A phenylalanine sat on a helix in the middle of the site we will look at, with other oily side chains on one side and a glutamate and a glutamine close by. The target was a YARHG domain-containing protein from unclassified Deltaproteobacteria, possibly just one domain of it, and the binder was a nanobody. All structures were predictions, and every effect on binding was judged by scoring them, with nothing measured.

Here is the target: MHATWVSLLVWVLLIPEYWVPAVPGREDLGDFRVGKWASAGEFPTLAECEQFRATTIGITSAQGALDAAARFNSGMCLDKEEAQKYLSR

And here is the starting nanobody: EVQLVESGGGLVQAGGSLRLFCAASGFIDNTAVMAWLRQAPGKRREWVALISASGTTLYADSVKDRFTISRDNAKNTVSLQMNSLKPEDTAIYFCAREKGGKISLWGQGTQVTVSS

A model of the two together, with the target as the first chain:
């Protein structure tokens, strides 16, 4: 038996699985070689997903882990049905 | 106004386990992201684990599968179970709270020392 996704709506934080900056210091640029995404967590609301994403960007930036910060900055919060389209690879 | 107090640190042999606890001395917003960070001698403070209000977790690669963060909103506590400890885990461990998308409050820390 399944609970319906409508009654248990889930938001997924997607981040690029691999990240190669095209220009040093431009962490906003994506990986030209790979179009793969990974889940970094699930959340009951969009707001909580974005809060978690923002917190992670902040903490990794403060530590100088700029590659990690870029991955989360390029991330997106999508409902589980939309997220599955990216995770099926 | 709110103070975070860490406890549970100590000396342990490599391969051993410790459980750290964090208690707030006042009101803590149960919607906040909570974190553990650590600082080894001569190193910058680094994040260890995050936990969302709903219990979703994220770990630094160096501790993944060995450490488990958890929270008890009814008791206003956060804990960190640390297993398979290595000398490289030696550090002062800090509990921290998010506000406005930023880590903005942490305690004085608790020392963890892992001997080989």
């Amino acid at each position: 038996m399944h609970a319906t996704w409508v009654s248990l709506l889930v938001w997924v934080l997607l981040i690029p699985e691999y990240w190669v900056p095209a220009v040093p210091g431009r962490e906003d640029l994506g990986d030209f070689r790979v179009g793969k995404w990974a889940s970094a967590g699930e959340f009951p609301t969009l707001a909580e997903c974005e809060q978690f994403r923002a917190t992670t960007i902040g903490i990794t930036s403060a530590q100088g882990a700029l590659d990690a910060a870029a991955r989360f900055n390029s991330g997106m919060c999508l409902d589980k049905e939309e997220a599955q389209k990216y995770l099926s690879r | 106004e709110v103070q975070l107090v860490e406890s549970g640190g100590g000396l342990v042999q490599a391969g051993g386990s410790l459980r750290l606890f964090c208690a707030a001395s006042g009101f803590i917003d149960n919607t906040a992201v909570m974190a553990w960070l650590r600082q080894a001698p001569g190193k910058r403070r680094e994040w260890v684990a995050l936990i969302s209000a709903s219990g979703t977790t994220l770990y630094a690669d160096s501790v993944k599968d060995r450490f488990t963060i958890s929270r008890d909103n009814a008791k206003n506590t956060v804990s960190l179970q640390m297993n398979s400890l290595k000398p490289e885990d030696t550090a002062i461990y800090f509990c921290a709270r998010e506000k406005g998308g930023k880590i903005s409050l942490w305690g004085q820390g608790t020392q963890v020392t892992v001997s080989s």

Residues are numbered straight along each chain, with no antibody scheme. That central phenylalanine was the target's Phe52. Every swap was in the binder, and each variant was compared with the reference, the best design up to that point, which changed only when a variant beat it.

We began with Glu98Asp in CDR3. The glutamate hydrogen-bonded to the target's Gln51 and lay against both it and Thr55. Predicted affinity was essentially unchanged, and Glu98 stayed. The shorter aspartate let go of Gln51 and bonded to Thr55 instead, apparently an even trade.

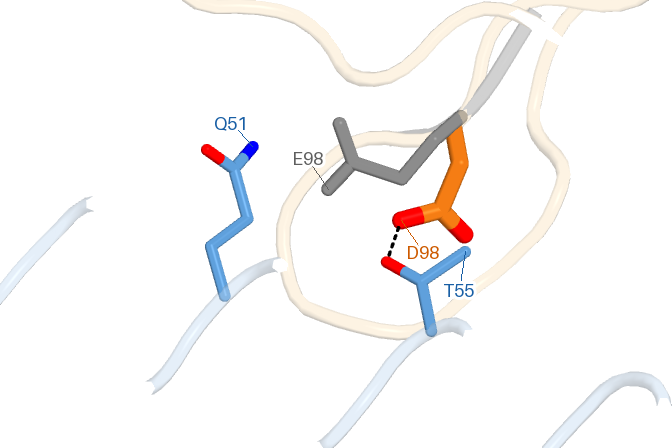
Glu98Asp beside target Gln51 and Thr55, with the old side chain gray, the new one orange and the target's residues blue. In every panel, a dashed line is a polar contact in that particular model; the text goes by what most predictions agree on, which may be fewer bonds.

Next came Val33His, Ser54Asp and Gly101Tyr, one in each CDR. Val33 rested on the target's Gln51, Phe52 and Thr55, Ser54 touched Pro44 and hydrogen-bonded to Glu48, and Gly101 grazed Ala54 and Thr55. Predicted binding was weaker, and no reliable pose emerged. An aspartate facing Glu48 might have been repelled, but the three swaps could not be separated.

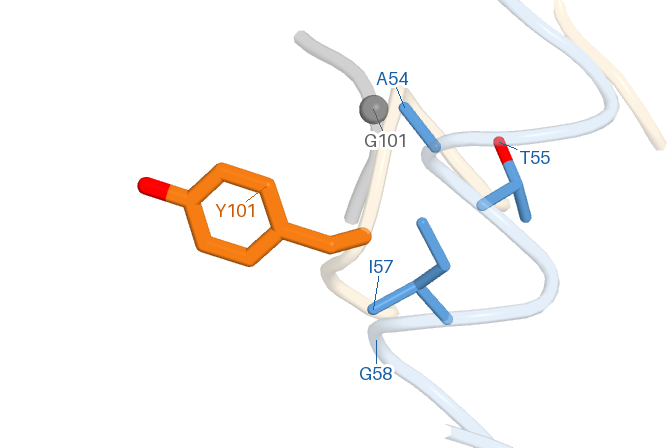
Gly101Tyr laid onto the reference pose, near target Ala54, Thr55 and Gly58.

Then we had Thr56Val in CDR2, where the threonine lay on the target's Phe43 and hydrogen-bonded to the backbone of Glu42. Predicted affinity rose, and this became the reference. Valine, nearly the same shape but with a methyl in place of the hydroxyl, gave up the bond and touched both Phe43 and Phe52. Beside aromatic rings, a nonpolar surface was probably worth more than that hydrogen bond.

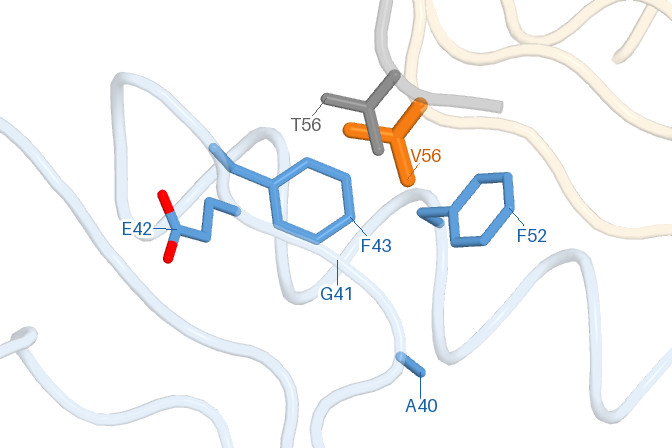
Thr56Val among target Gly41, Glu42, Phe43 and Phe52.

Thr57Ser, Leu58Val and Gly101Leu followed together. Thr57 only brushed the target's Phe52, Leu58 sat against Phe52, Thr56 and Phe72, and Gly101 offered little contact. This variant was predicted to bind better, and all three swaps were carried forward. Ser57 skimmed the target's Ala40, Val58 kept both phenylalanines, and Leu101 reached Gln51 and Ala54.

The binder's neighboring residues adjusted too. Val56 traded the target's Phe52 for Gly41, framework Leu37 moved from Ile59 to Gln63, and Trp47 lost a backbone hydrogen bond to Gln63. A trimmer CDR2 and added CDR3 contact may both have helped.

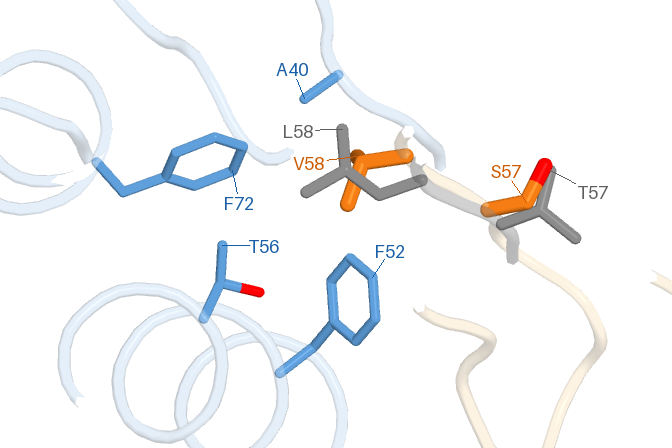
Leu58Val and Thr57Ser near target Ala40, Phe52, Thr56 and Phe72.

Now consider Ile28Thr and Thr31Asn in CDR1, with Lys102Glu in CDR3. Only Thr31 had a steady contact, a backbone hydrogen bond to the target's Gln51. The trio was predicted to stabilize the complex and joined the reference. Asn31 kept that bond, the other two still made no lasting contact, and the binder's framework Arg45 gained a hydrogen bond to the target's Gln63. The contacts did little to explain the gain.

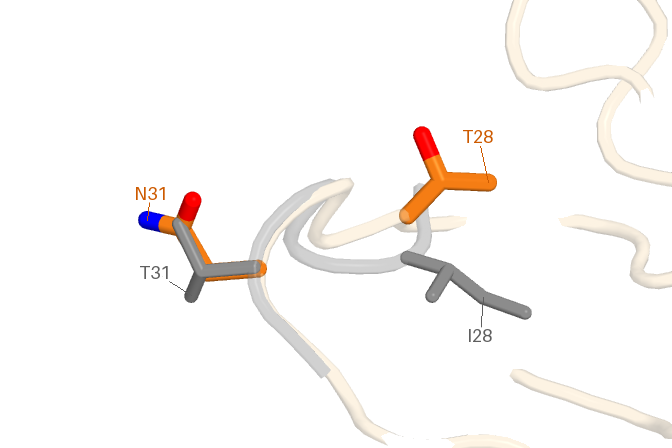
Thr31Asn and Ile28Thr, with no target residue close enough to be drawn.

Back in CDR2 were Ser52Asn, Ala53Gly and Ser54Tyr. Both serines hydrogen-bonded to the target's Glu48, with Ser52 also against Phe43 and Phe52 and Ser54 against Pro44, while Ala53 hardly met Glu48. Predicted affinity fell sharply, and the binder could not be placed with confidence. Larger side chains may have disrupted the close fit around the glutamate, and glycine may have loosened the loop.

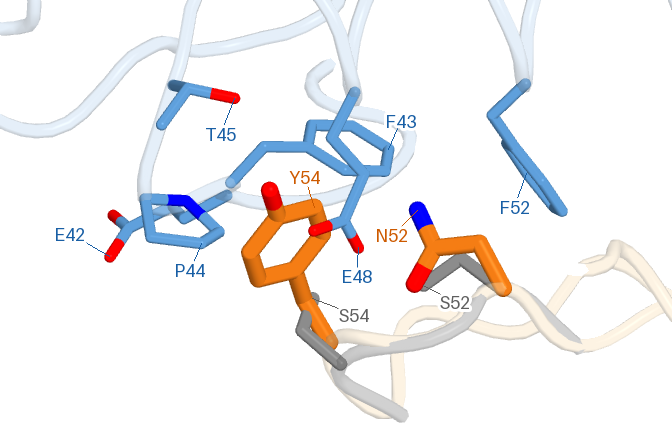
Ser54Tyr and Ser52Asn laid onto the reference pose, near target Phe43, Pro44, Glu48 and Phe52.

Ala35Met changed a CDR1 residue that just reached the target's Ile59. It was predicted to destabilize the complex severely, leaving no trustworthy pose. The alanine's light contact probably did not mean there was room for a long side chain.

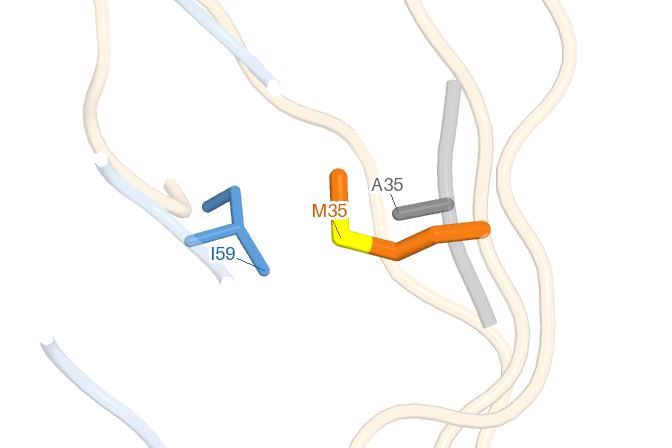
Ala35Met beside target Ile59.

With Leu101Tyr we returned to CDR3, where the leucine by now rested only on the target's Ala54. Predicted binding was stronger, and tyrosine entered the reference. It covered Gln51 as well as Ala54, although the binder's Arg45 lost its bond to Gln63. A broad, flat ring plausibly lay better along the helix. Tyr101 had also been in an earlier, weaker triple variant, which pointed suspicion at its companions there.

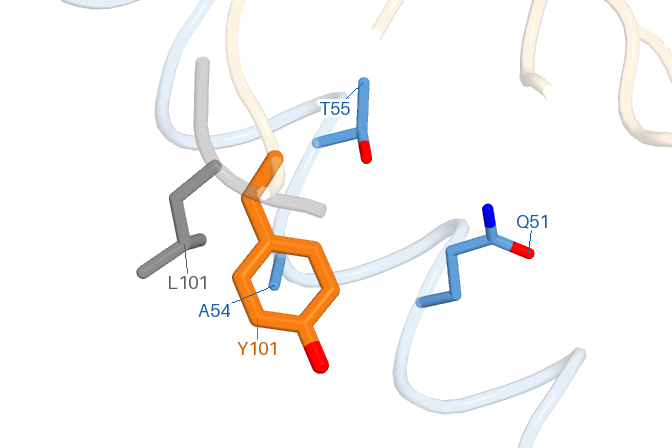
Leu101Tyr against target Gln51, Ala54 and Thr55.

Tyr101Met then replaced that ring on the target's Gln51 and Ala54 with a flexible chain. The variant was inferior by the score. Methionine kept only Ala54, and the binder's Ser52 slipped off the target's Phe43. This fitted the idea that covering the helix broadly mattered.

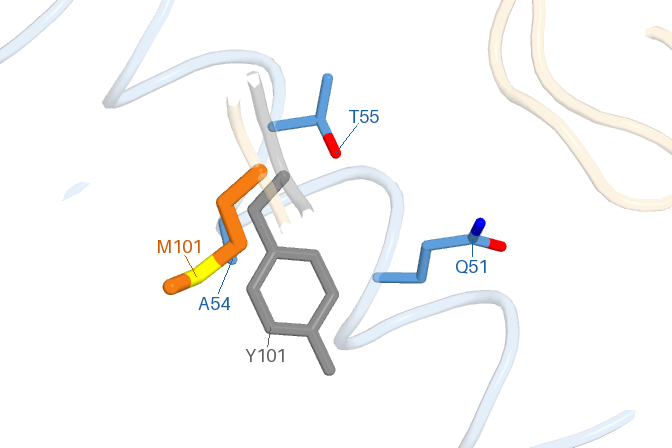
Tyr101Met near target Gln51, Ala54 and Thr55.

Val56Thr, Ser57Thr and Val58Leu restored the starting CDR2. Val56 had been touching the target's Gly41 and Phe43, Ser57 grazing Ala40 and Phe52, and Val58 contacting Phe52 and Phe72. This variant was predicted to bind far worse. The hydrogen bond to the target's Glu42 backbone came back, as did the binder's Trp47 bond to Gln63, while its Leu50 lost the target's Thr55. Recovering hydrogen bonds was evidently not enough, and the two valines probably seated the loop better.

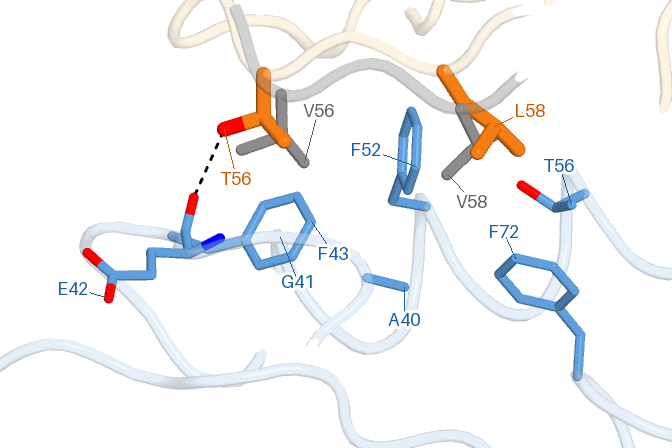
Val56Thr and Val58Leu near target Gly41, Glu42, Phe43, Phe52 and Phe72.

Another combination was Ala35Val, Ala53Lys and Val58Leu. The alanines lightly touched the target's Ile59 and Glu48, respectively, and Val58 sat on Phe52 and Phe72. Predicted affinity dropped steeply. Val35 now pressed on Ile59 and Leu58 added the target's Thr56, but Lys53 scarcely engaged Glu48 despite its opposite charge. The binder's Leu50 lost Thr55 and its Ser52 lost Phe43, so the added bulk may have nudged the surfaces out of register.

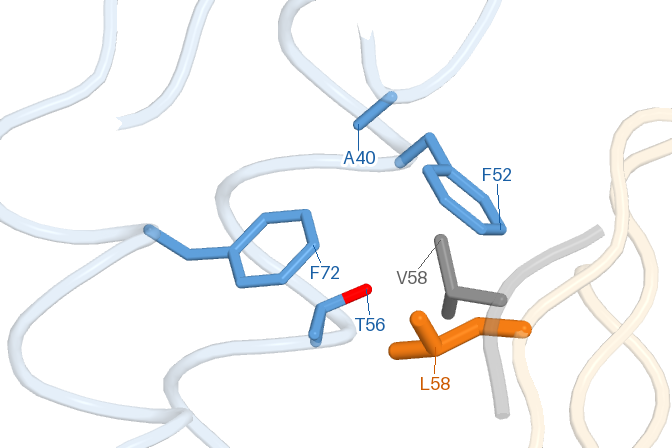
Val58Leu near target Phe52, Thr56 and Phe72.

Ala35Leu, on its own, revisited the alanine at the edge of the target's Ile59. Predicted binding was much weaker, with no dependable pose. Every enlargement tried here had now fared badly, two of them as single swaps, which suggested a tight space.

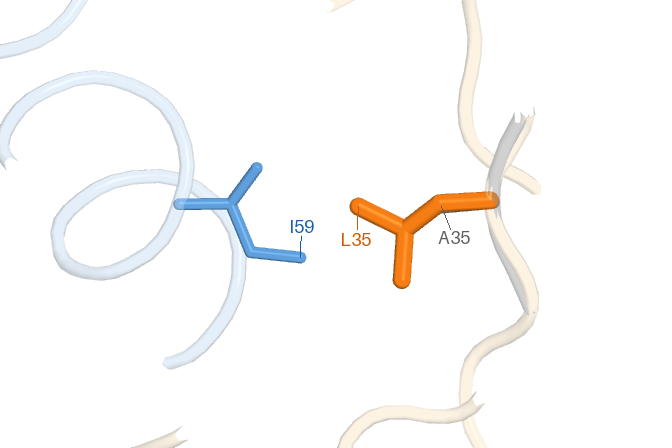
Ala35Leu beside target Ile59.

Ser52Gly, Ser54Arg and Tyr101Phe altered both serines bonded to the target's Glu48, plus the ring on Gln51 and Ala54. The variant was far inferior by the score, and its placement was uncertain. Losing both serine hydroxyls seemed a likely cause, even with an arginine available to pair with the glutamate. Whether phenylalanine alone could replace Tyr101 remained open.

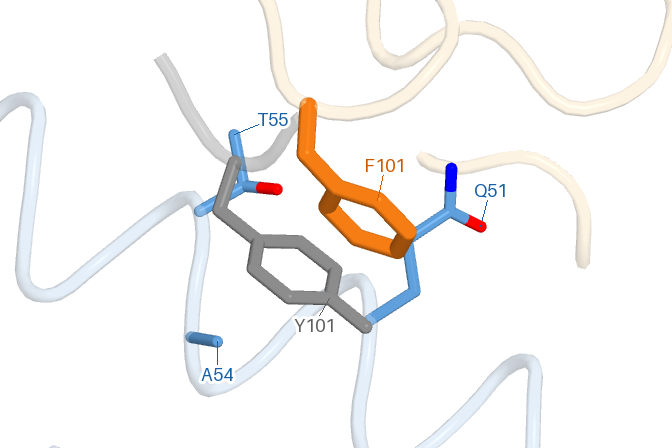
Tyr101Phe laid onto the reference pose, near target Gln51, Ala54 and Thr55.

Val33Thr, Val56Arg and Tyr101Gly touched all three loops. Val33 lay on the target's Gln51, Phe52 and Thr55, Val56 on Gly41 and Phe43, and Tyr101 on Gln51 and Ala54. Together they were predicted to destabilize the complex greatly, and no convincing pose was found. Two nonpolar contacts had become polar or charged and a ring had vanished, so any of them could have contributed.

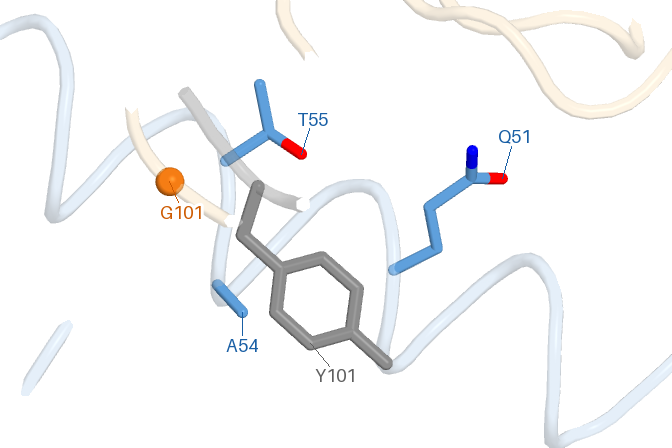
Tyr101Gly laid onto the reference pose, near target Gln51, Ala54 and Thr55.

Ser52Tyr changed just the serine that bonded to the target's Glu48 while tucked against Phe43 and Phe52. Predicted affinity fell a long way, and the pose became unreliable. Tyrosine also has a hydroxyl, but carries it beyond a ring that probably could not fit there.

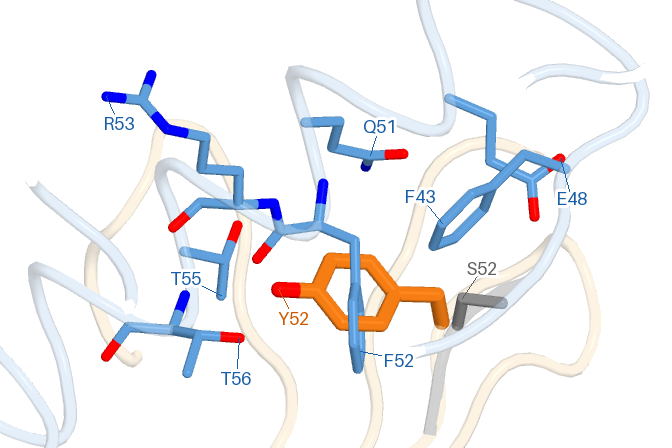
Ser52Tyr laid onto the reference pose, among target Phe43, Glu48, Gln51 and Phe52.

Val56Thr, Val58Leu and Tyr101Gly put back three starting residues, replacing the valines on the target's Gly41, Phe43, Phe52 and Phe72 and the ring on its helix. The result was predicted to bind much worse. The binder's Thr56 regained its bond to the Glu42 backbone and Leu58 kept both phenylalanines, but Gly101 only skimmed Ala54 and Thr55. As in both earlier returns to Leu58, the binder's Leu50 lost Thr55, hinting that leucine shifted the fit.

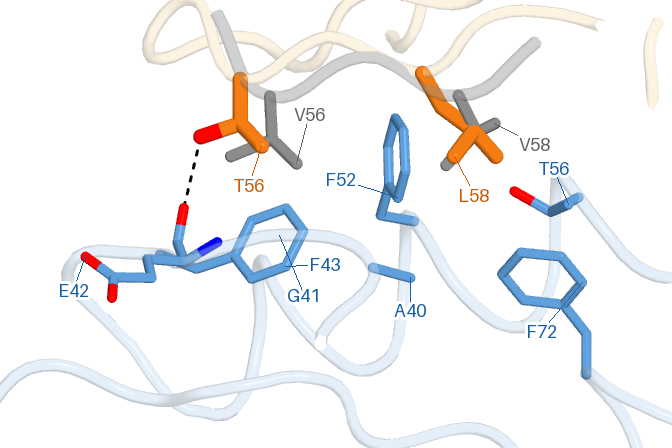
Val56Thr and Val58Leu beside target Glu42, Phe43, Phe52 and Phe72.

Val33His, Ser52Asn and Val56Ile enlarged three residues. Val33 and Ser52 both touched the target's Phe52, the serine also bonded to Glu48, and Val56 lay on Gly41 and Phe43. Predicted binding was far weaker, without a settled pose. Crowding was plausible, though none of these swaps was tested alone.

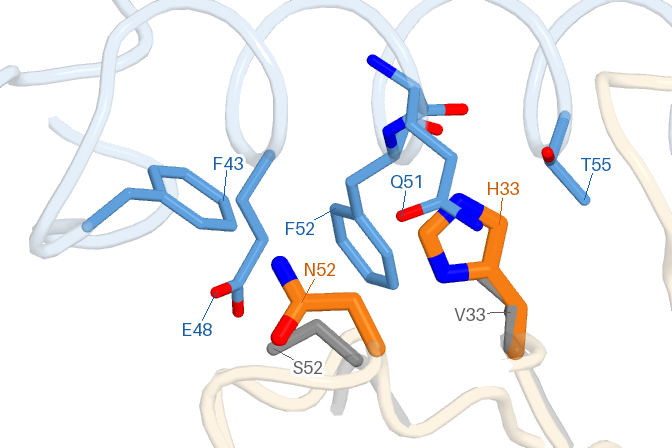
Val33His and Ser52Asn laid onto the reference pose, near target Glu48, Gln51, Phe52 and Thr55.

Tyr101Pro again exchanged the ring lying on the target's Gln51 and Ala54. Predicted affinity fell markedly. Proline made only glancing contact with Ala54, Thr55, Gly58 and Ile59. It probably lacked the reach for Gln51, and its rigid backbone may have reshaped CDR3.

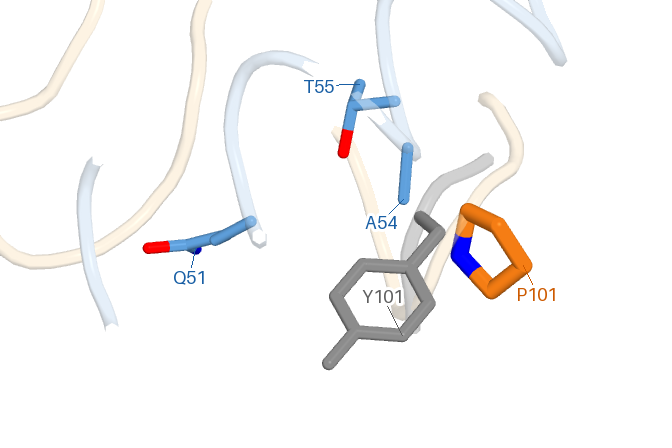
Tyr101Pro near target Gln51, Ala54 and Thr55.

The best design overall was therefore the reference established by Leu101Tyr. Relative to the start it carried Ile28Thr, Thr31Asn, Thr56Val, Thr57Ser, Leu58Val, Gly101Tyr and Lys102Glu, and it was predicted to bind far better, with a confidently modelled interface.

Here is its sequence: EVQLVESGGGLVQAGGSLRLFCAASGFTDNNAVMAWLRQAPGKRREWVALISASGVSVYADSVKDRFTISRDNAKNTVSLQMNSLKPEDTAIYFCAREKGYEISLWGQGTQVTVSS

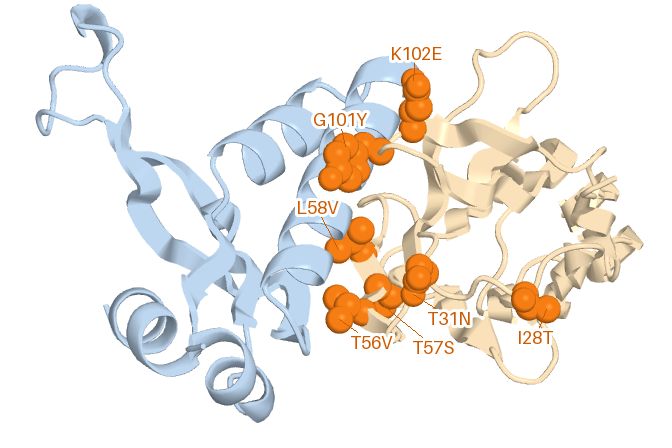
The whole final complex, target pale blue and binder pale orange, with side chains that differ from the start as orange spheres.

So what did this target want? The predictions favored compact nonpolar side chains around its phenylalanines: the binder's Val56 on Phe43, Val58 on Phe52 and Phe72, and Val33 on Phe52. The binder's Leu50 and Ile103, never varied, covered the target's Ile59. At the target's Glu48, the predictions favored keeping small hydrogen-bonding serines at binder positions 52 and 54, though only 52 was changed alone. Along the helix at Gln51 and Ala54, they favored tyrosine at binder position 101 over leucine, methionine or proline, while position 98 accepted either acid.

They argued against enlarging the binder's Ala35, putting bulk at its position 52, or giving up Val56 for a hydrogen bond. Charges introduced opposite the target's Glu48 never paid off, although they always came with other swaps. Overall, the predictions favored small residues in the tight center and a broad ring on the helix beside it.